The target is the bacterial HopJ type III effector protein.

Target sequence: MALDILAQLDSGHAKFVDVIARIDSEYNHTATAFSNGTQHNAATENQGSAKVFSFAKINQLDQADTLKLFAEHYAAVLATPEANDHQNIRQFMQNGWDGIKFEGTALIAK

Starting minibinder sequence: SLAQIERNARWFQRFLRNLYDKQLRKNGRGPRARRAASDLTRRMFDDYLRAKRAASRARGGGAAQERLFDRLARSARRQ

The predicted pose of the binder on its target:
Amino acid sequence: MALDILAQLDSGHAKFVDVIARIDSEYNHTATAFSNGTQHNAATENQGSAKVFSFAKINQLDQADTLKLFAEHYAAVLATPEANDHQNIRQFMQNGWDGIKFEGTALIAK
Amino acid sequence: SLAQIERNARWFQRFLRNLYDKQLRKNGRGPRARRAASDLTRRMFDDYLRAKRAASRARGGGAAQERLFDRLARSARRQ
């Protein structure tokens, strides 16, 4: 259940590595290309983001809860509004699910 | 600094106002669409303040920073 990891993130105890570990424990990942607003991600790029977005979509998380899954990286983006790093987070903040388009299936349940 | 915290907060509030308006352009301006847009932006601001308080505390921030965050939280509820 996605609610468990979201609760751990809200308490401040979980990090991005914990989110990825949870996803990897429940799903088989295939490297998959995807677009996110103006950010284009090849199958060889940003596969942590591919996992987060795929997991969030499967679990029907909305924009705000999906952003929480980026953990300390979301916090870093919130602290640096003028920066251009973490474009997958910044694009998703702007466009939400409407900007996400996968070229295949990144996660299949174990 | 307190001034940097306040500048960052003003930026994020402008971002959220723009996001709110974008949601209404996409989904219409009815009561359900307004509630959804308000819920989204309120939750994002709550997450923003939680992250900023945690970062401030990690850097040794004290009562002055906490009072600023409390003020920002109260101000957001009035909007």
């Amino acid at each position: 259940m996605a609610l468990d990891i979201l609760a751990q993130l809200d308490s401040g105890h979980a990090k991005f590595v914990d989110v990825i570990a949870r996803i990897d424990s429940e799903y088989n990942h295939t490297a998959t290309a995807f677009s996110n607003g103006t950010q284009h991600n090849a199958a060889t790029e940003n596969q942590g983001s591919a996992k987060v977005f795929s997991f969030a979509k499967i679990n029907q998380l909305d924009q705000a809860d999906t952003l929480k899954l980026f953990a300390e990286h979301y916090a870093a983006v919130l602290a640096t509004p003028e920066a251009n790093d973490h474009q997958n987070i910044r694009q998703f903040m702007q466009n939400g699910w409407d900007g996400i388009k996968f070229e295949g299936t990144a996660l299949i349940a174990k | 600094s307190l001034a940097q915290i306040e500048r960052n907060a003003r930026w994020f509030q402008r971002f959220l106002r723009n996001l709110y308006d974008k949601q209404l352009r996409k989904n219409g301006r009815g009561p359900r669409a307004r509630r959804a847009a308000s819920d989204l932006t309120r939750r994002m601001f709550d997450d923003y303040l939680r992250a900023k308080r945690a970062a401030s505390r990690a850097r040794g921030g004290g009562a002055a920073q906490e009072r600023l965050f409390d003020r920002l939280a109260r101000s957001a509820r009035r909007q």

All structures and binding outcomes described here come from computational prediction rather than measurement.

Consider the binder mutation F15W, which is predicted to improve binding over the starting design. In the binder's first helix, Phe15 rests against the target's Met93 and Gln94. Trp15 keeps the Met93 contact, while the binder's Leu19 takes over at Gln94. Elsewhere, binder Asp47 gains a hydrogen bond to target Tyr74 and binder Lys26 settles against target Asp98, although binder Asn8 leaves target Pro81. The larger ring finds no new partner of its own, so it may help by adjusting how the binder sits. This mutant becomes the current lead.

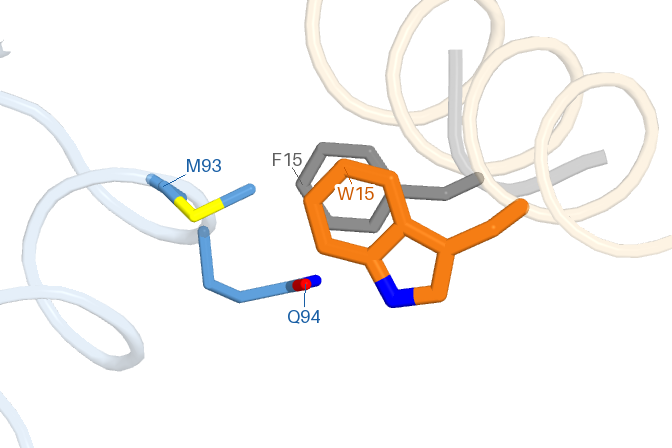
F15W beside target Met93 and Gln94, with the old side chain in gray, the new one in orange and the target's residues in blue. Dashes in these pictures mark polar contacts in a single prediction; the text counts only contacts that most of the models share.

The predicted affinity of the L40K and R43I double mutant sinks far below that of the current lead. In the binder's second helix, Leu40 lies against target Gln63 and Ala64, while Arg43 rests on Ala64 and forms salt bridges with target Asp62 and Asp65. Lys40 stays against Gln63 and hydrogen bonds to it but loses Ala64, which Ile43 only grazes. Isoleucine has no charge to offer the acidic pair, a plausible cost, though the two mutations cannot be judged separately here. Neither is kept.

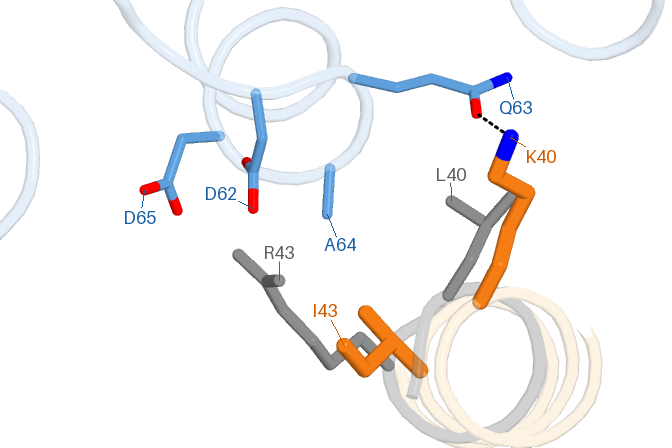
L40K and R43I with target Asp62, Gln63, Ala64 and Asp65.

For K22S, the computed effect on binding is neutral. Lys22, in the binder's first helix, donates a hydrogen bond to target Asn95, whereas the much shorter serine merely brushes target Gln94. That bond appears dispensable, perhaps because water can satisfy the same polar groups. The current lead retains lysine.

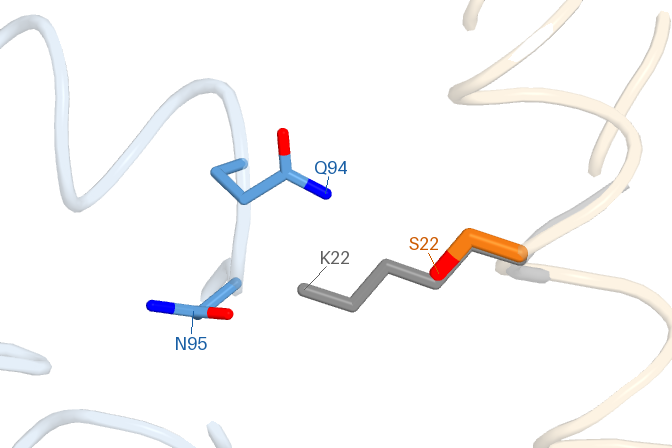
K22S with target Gln94 and Asn95.

Against the target, the Y48F mutant is predicted to perform on a par with the current lead. Either ring, projecting from the binder's second helix, lies against target Leu78. Binder Trp15 gains contact with target Gln94, and binder Ala51 slips away from Leu78. A leucine side chain offers only nonpolar surface, which may explain why the tyrosine hydroxyl is not missed. The mutation is not adopted in this step.

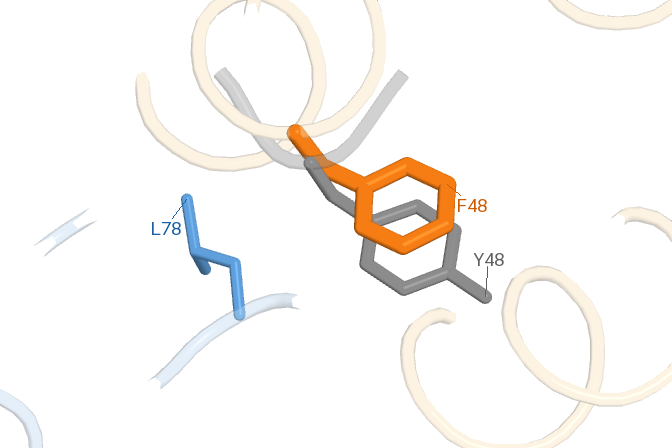
Y48F with target Leu78.

Consider D47F, which is expected to weaken binding severely. Asp47, in the binder's second helix, both leans on target Tyr74 and hydrogen bonds to it. The mutant cannot be placed reliably on the target, so its contacts are unknown. Phenylalanine is bulkier and cannot take over that hydrogen bond, and either property could be responsible. Asp47 stays.

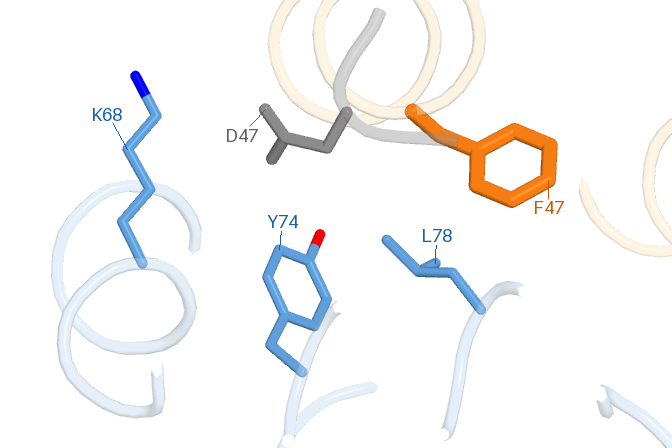
D47F laid onto the current lead's pose, with target Lys68, Tyr74 and Leu78.

The modelled affinity of the mutant carrying Y48F and R67E stays about level with that of the current lead. Binder Phe48 now only skims target Leu78, where the tyrosine sat more closely. Position 67, in the binder's third helix, has no lasting contact with the target as arginine or glutamate, which is probably why its charge can be reversed. The current lead is unchanged.

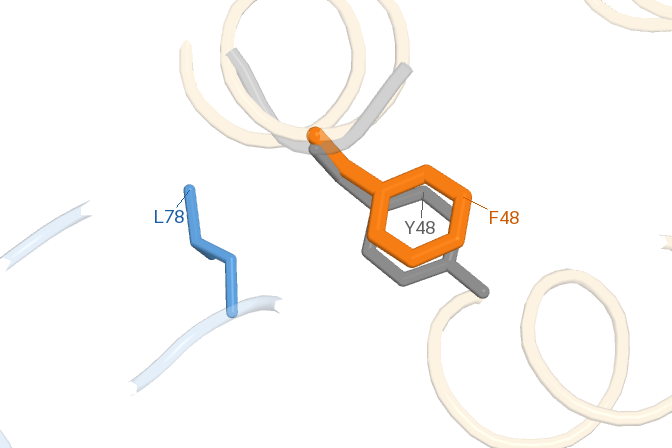
Y48F, from the double mutant with R67E, beside target Leu78.

For D21R, the prediction is no appreciable effect. Position 21 belongs to the binder's first helix, but neither aspartate nor arginine engages the target steadily from there. Even on a helix that forms part of the interface, a residue with no partner seems free to change charge. The mutation is set aside.

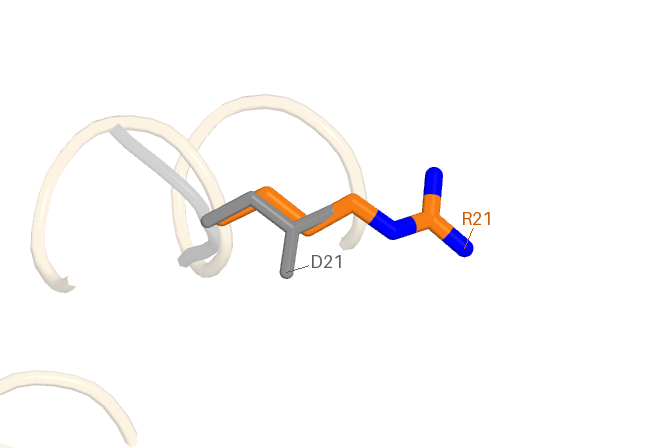
D21R, with no target residue near enough to be drawn.

Against the target, the K26D and L40D double mutant is predicted to perform far worse than the current lead. Lys26, in the binder's first helix, forms a salt bridge with target Asp98, and binder Leu40 covers target Gln63 and Ala64. No dependable bound arrangement emerges for the mutant. One new carboxylate would presumably face Asp98 and the other lie near target Asp62 and Asp65, so repulsion at either site, along with lost packing, could account for the result. Both mutations are discarded.

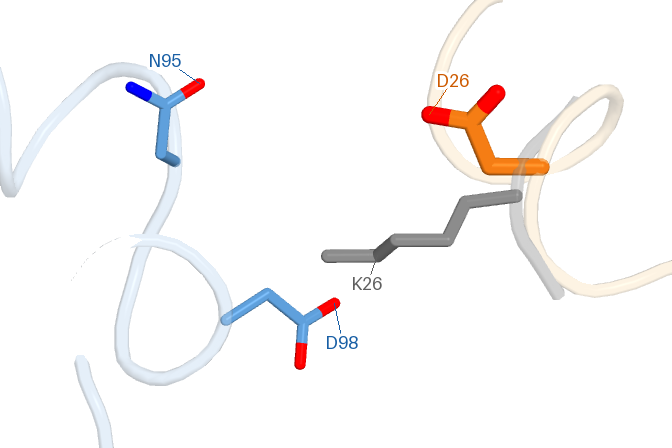
K26D laid onto the current lead's pose, with target Asn95 and Asp98.

Consider K22E, which is computed to leave binding much as it is. The binder gives up its hydrogen bond to target Asn95, and Glu22 makes only glancing contact with target Gln94. Binder Lys26 also lies less closely against target Asp98. Since serine and glutamate are both tolerated, position 22 appears to need neither length nor positive charge. The current lead stands.

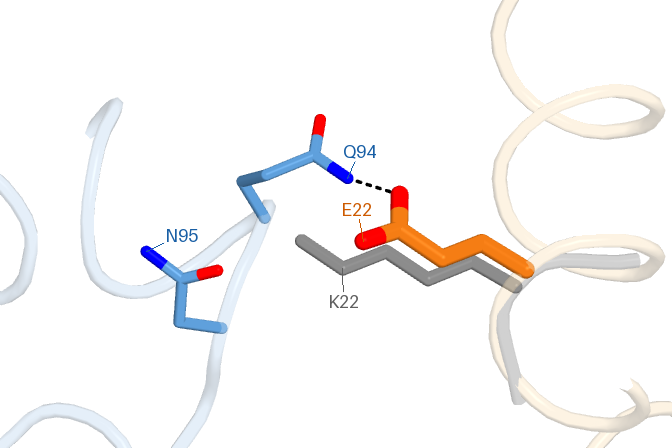
K22E with target Gln94 and Asn95.

The L40A mutant's predicted affinity falls far below that of the current lead. Where the binder's leucine spans target Gln63 and Ala64, alanine scarcely reaches Gln63. Other contacts shift: binder Met44 moves against Gln63 and binder Phe12 against target Pro81, for example, while binder Ala51 loses target Leu78. This single mutation adds no charge, so it suggests that the nonpolar bulk of Leu40 matters in itself, consistent with both double mutants that replace it. Leucine is retained.

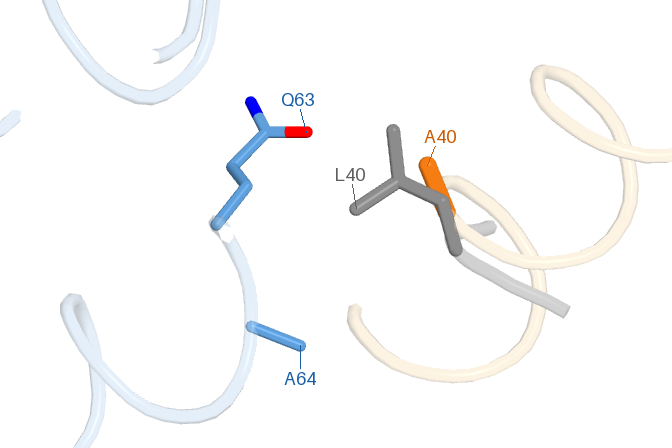
L40A with target Gln63 and Ala64.

For K26L together with Y48W, the computed effect is unfavorable. Binder Leu26 cannot form the salt bridge to target Asp98 and only brushes target Gln94. Binder Trp48 still rests on target Leu78, but binder Ala51 loses that residue and binder Phe12 trades target Met93 for Pro81. New hydrogen bonds from binder Lys22 and Gln23 to Gln94 evidently do not compensate. The missing charge, the larger ring or both may be at fault, and neither mutation goes forward.

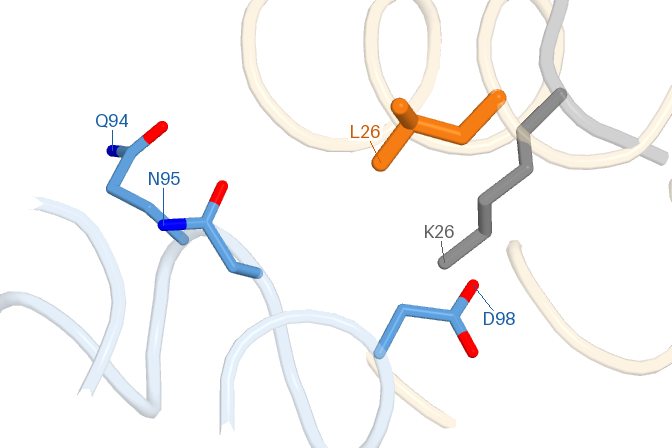
K26L with target Gln94, Asn95 and Asp98.

Against the target, the Q23E mutant is expected to do about as well as the current lead. Gln23, in the binder's first helix, has only marginal contact with target Gln63, and Glu23 has no persistent partner. There seems to be little to lose at this edge of the interface. Glutamine remains.

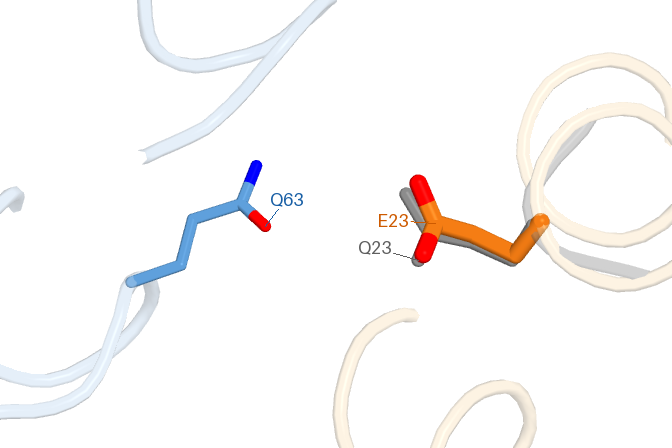
Q23E with target Gln63.

Consider R43K, which is predicted to worsen binding. Binder Lys43 preserves the contact with target Ala64 and the salt bridge to target Asp62, but loses the bridge to target Asp65. Among other shifts, binder Arg50 pairs with target Asp10 and binder Phe12 leaves target Met93. Arginine's broad guanidinium group can span neighboring carboxylates more readily than lysine's compact ammonium group, so shape probably counts here as well as charge. Arg43 is kept.

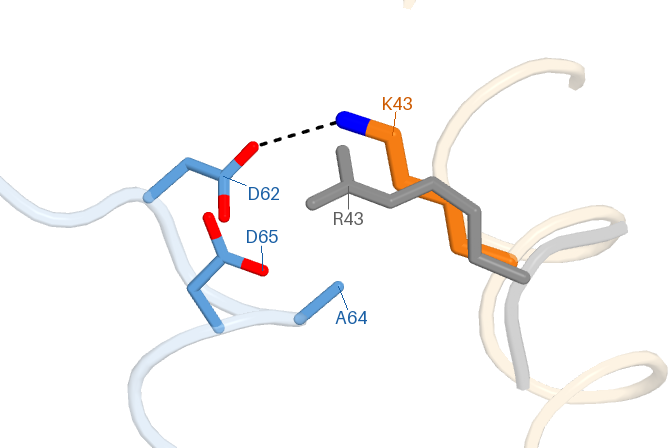
R43K with target Asp62, Ala64 and Asp65.

The A51M mutant's modelled affinity drops below that of the current lead. Ala51, in the binder's second helix, sits against target Ala75 and Leu78, and methionine keeps both while extending to target Tyr74. That added contact does not explain the decline. The longer side chain may nudge the helix, since binder Asp47 now approaches the like charge of target Asp10, although binder Arg50 gains a salt bridge to the same residue. The current lead keeps alanine.

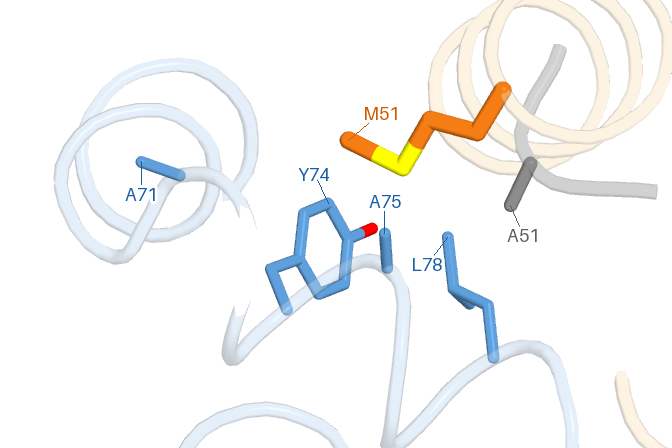
A51M with target Ala71, Tyr74, Ala75 and Leu78.

For Y48F combined with K52Q, the predicted effect is favorable. In the binder's second helix, Phe48 maintains the ring contact with target Leu78. Lys52 hardly reaches target Leu78 and Ala79, whereas Gln52 hydrogen bonds to the backbone of both. They lie at the end of a target helix, where free carbonyl groups can suit an amide donor. Binder Asp47 also gains a salt bridge to target Lys68, and binder Asn8 and Trp15 meet target Pro81 and Gln94, respectively. Because Y48F alone is neutral, K52Q is the likely source of the gain, though it may depend on Phe48. This mutant becomes the current lead.

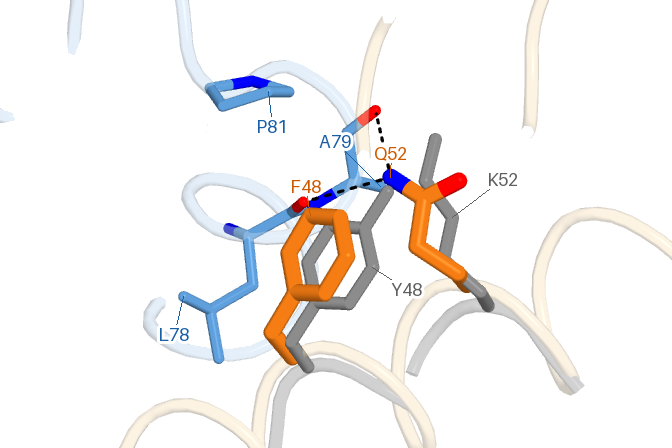
Y48F and K52Q with target Leu78, Ala79 and Pro81.

Against the target, the K26R mutant is predicted to perform on a par with the current lead. Binder Arg26 lies against target Asp98 and forms a salt bridge with it, just as lysine does, while binder Asp47 loses its bridge to target Lys68. This lone carboxylate appears to accept either basic side chain. Lysine is retained.

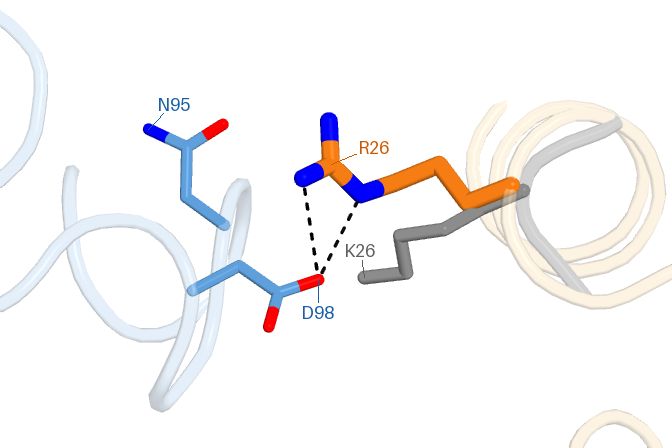
K26R with target Asn95 and Asp98.

The best design of the series carries F15W, Y48F and K52Q. It ranks far above the starting design in predicted binding, and its interface is modelled with confidence.

Final sequence: SLAQIERNARWFQRWLRNLYDKQLRKNGRGPRARRAASDLTRRMFDDFLRAQRAASRARGGGAAQERLFDRLARSARRQ

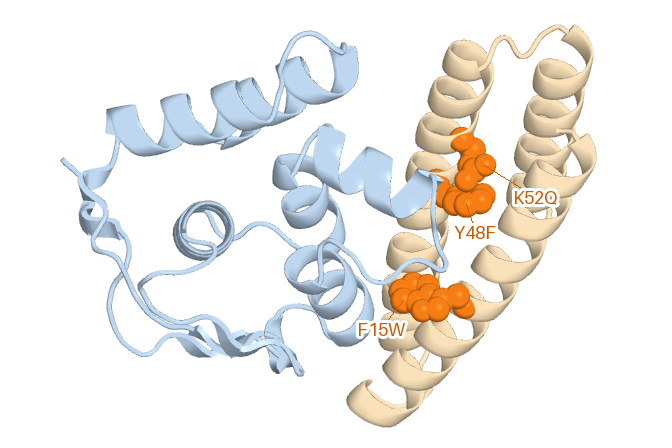
The whole final complex, with the target in pale blue, the binder in pale orange and the side chains changed by F15W, Y48F and K52Q as orange spheres.

The predictions favor a binder that presents two helices to this target, with nonpolar contacts flanked by complementary charges. On the binder's first helix, Trp11 meets target Pro81 and Glu82, Phe12 covers target Leu78 and Met93, and position 15 does better with tryptophan than phenylalanine beside target Met93 and Gln94. Lysine or arginine at binder position 26 pairs with target Asp98. On the second helix, the preferred residues are leucine at 40 against target Gln63, arginine at 43 across target Asp62 and Asp65, and aspartate at 47 beside target Tyr74 and Lys68, with binder Met44 resting on Met93. Around target Leu78, the predictions favor phenylalanine or tyrosine at binder position 48, a small alanine at 51 and, alongside Phe48, a glutamine at 52 that bonds to the target's backbone.

The changes to avoid in the binder, on these predictions, are shrinking Leu40, replacing Arg43 even with lysine, putting a bulky nonpolar ring at 47 and enlarging Ala51. Charge at 40 and loss of the positive charge at 26 are also suspect, though seen only in double mutants. Binder positions 21, 22, 23 and 67 tolerate the substitutions tried and appear to offer the most freedom.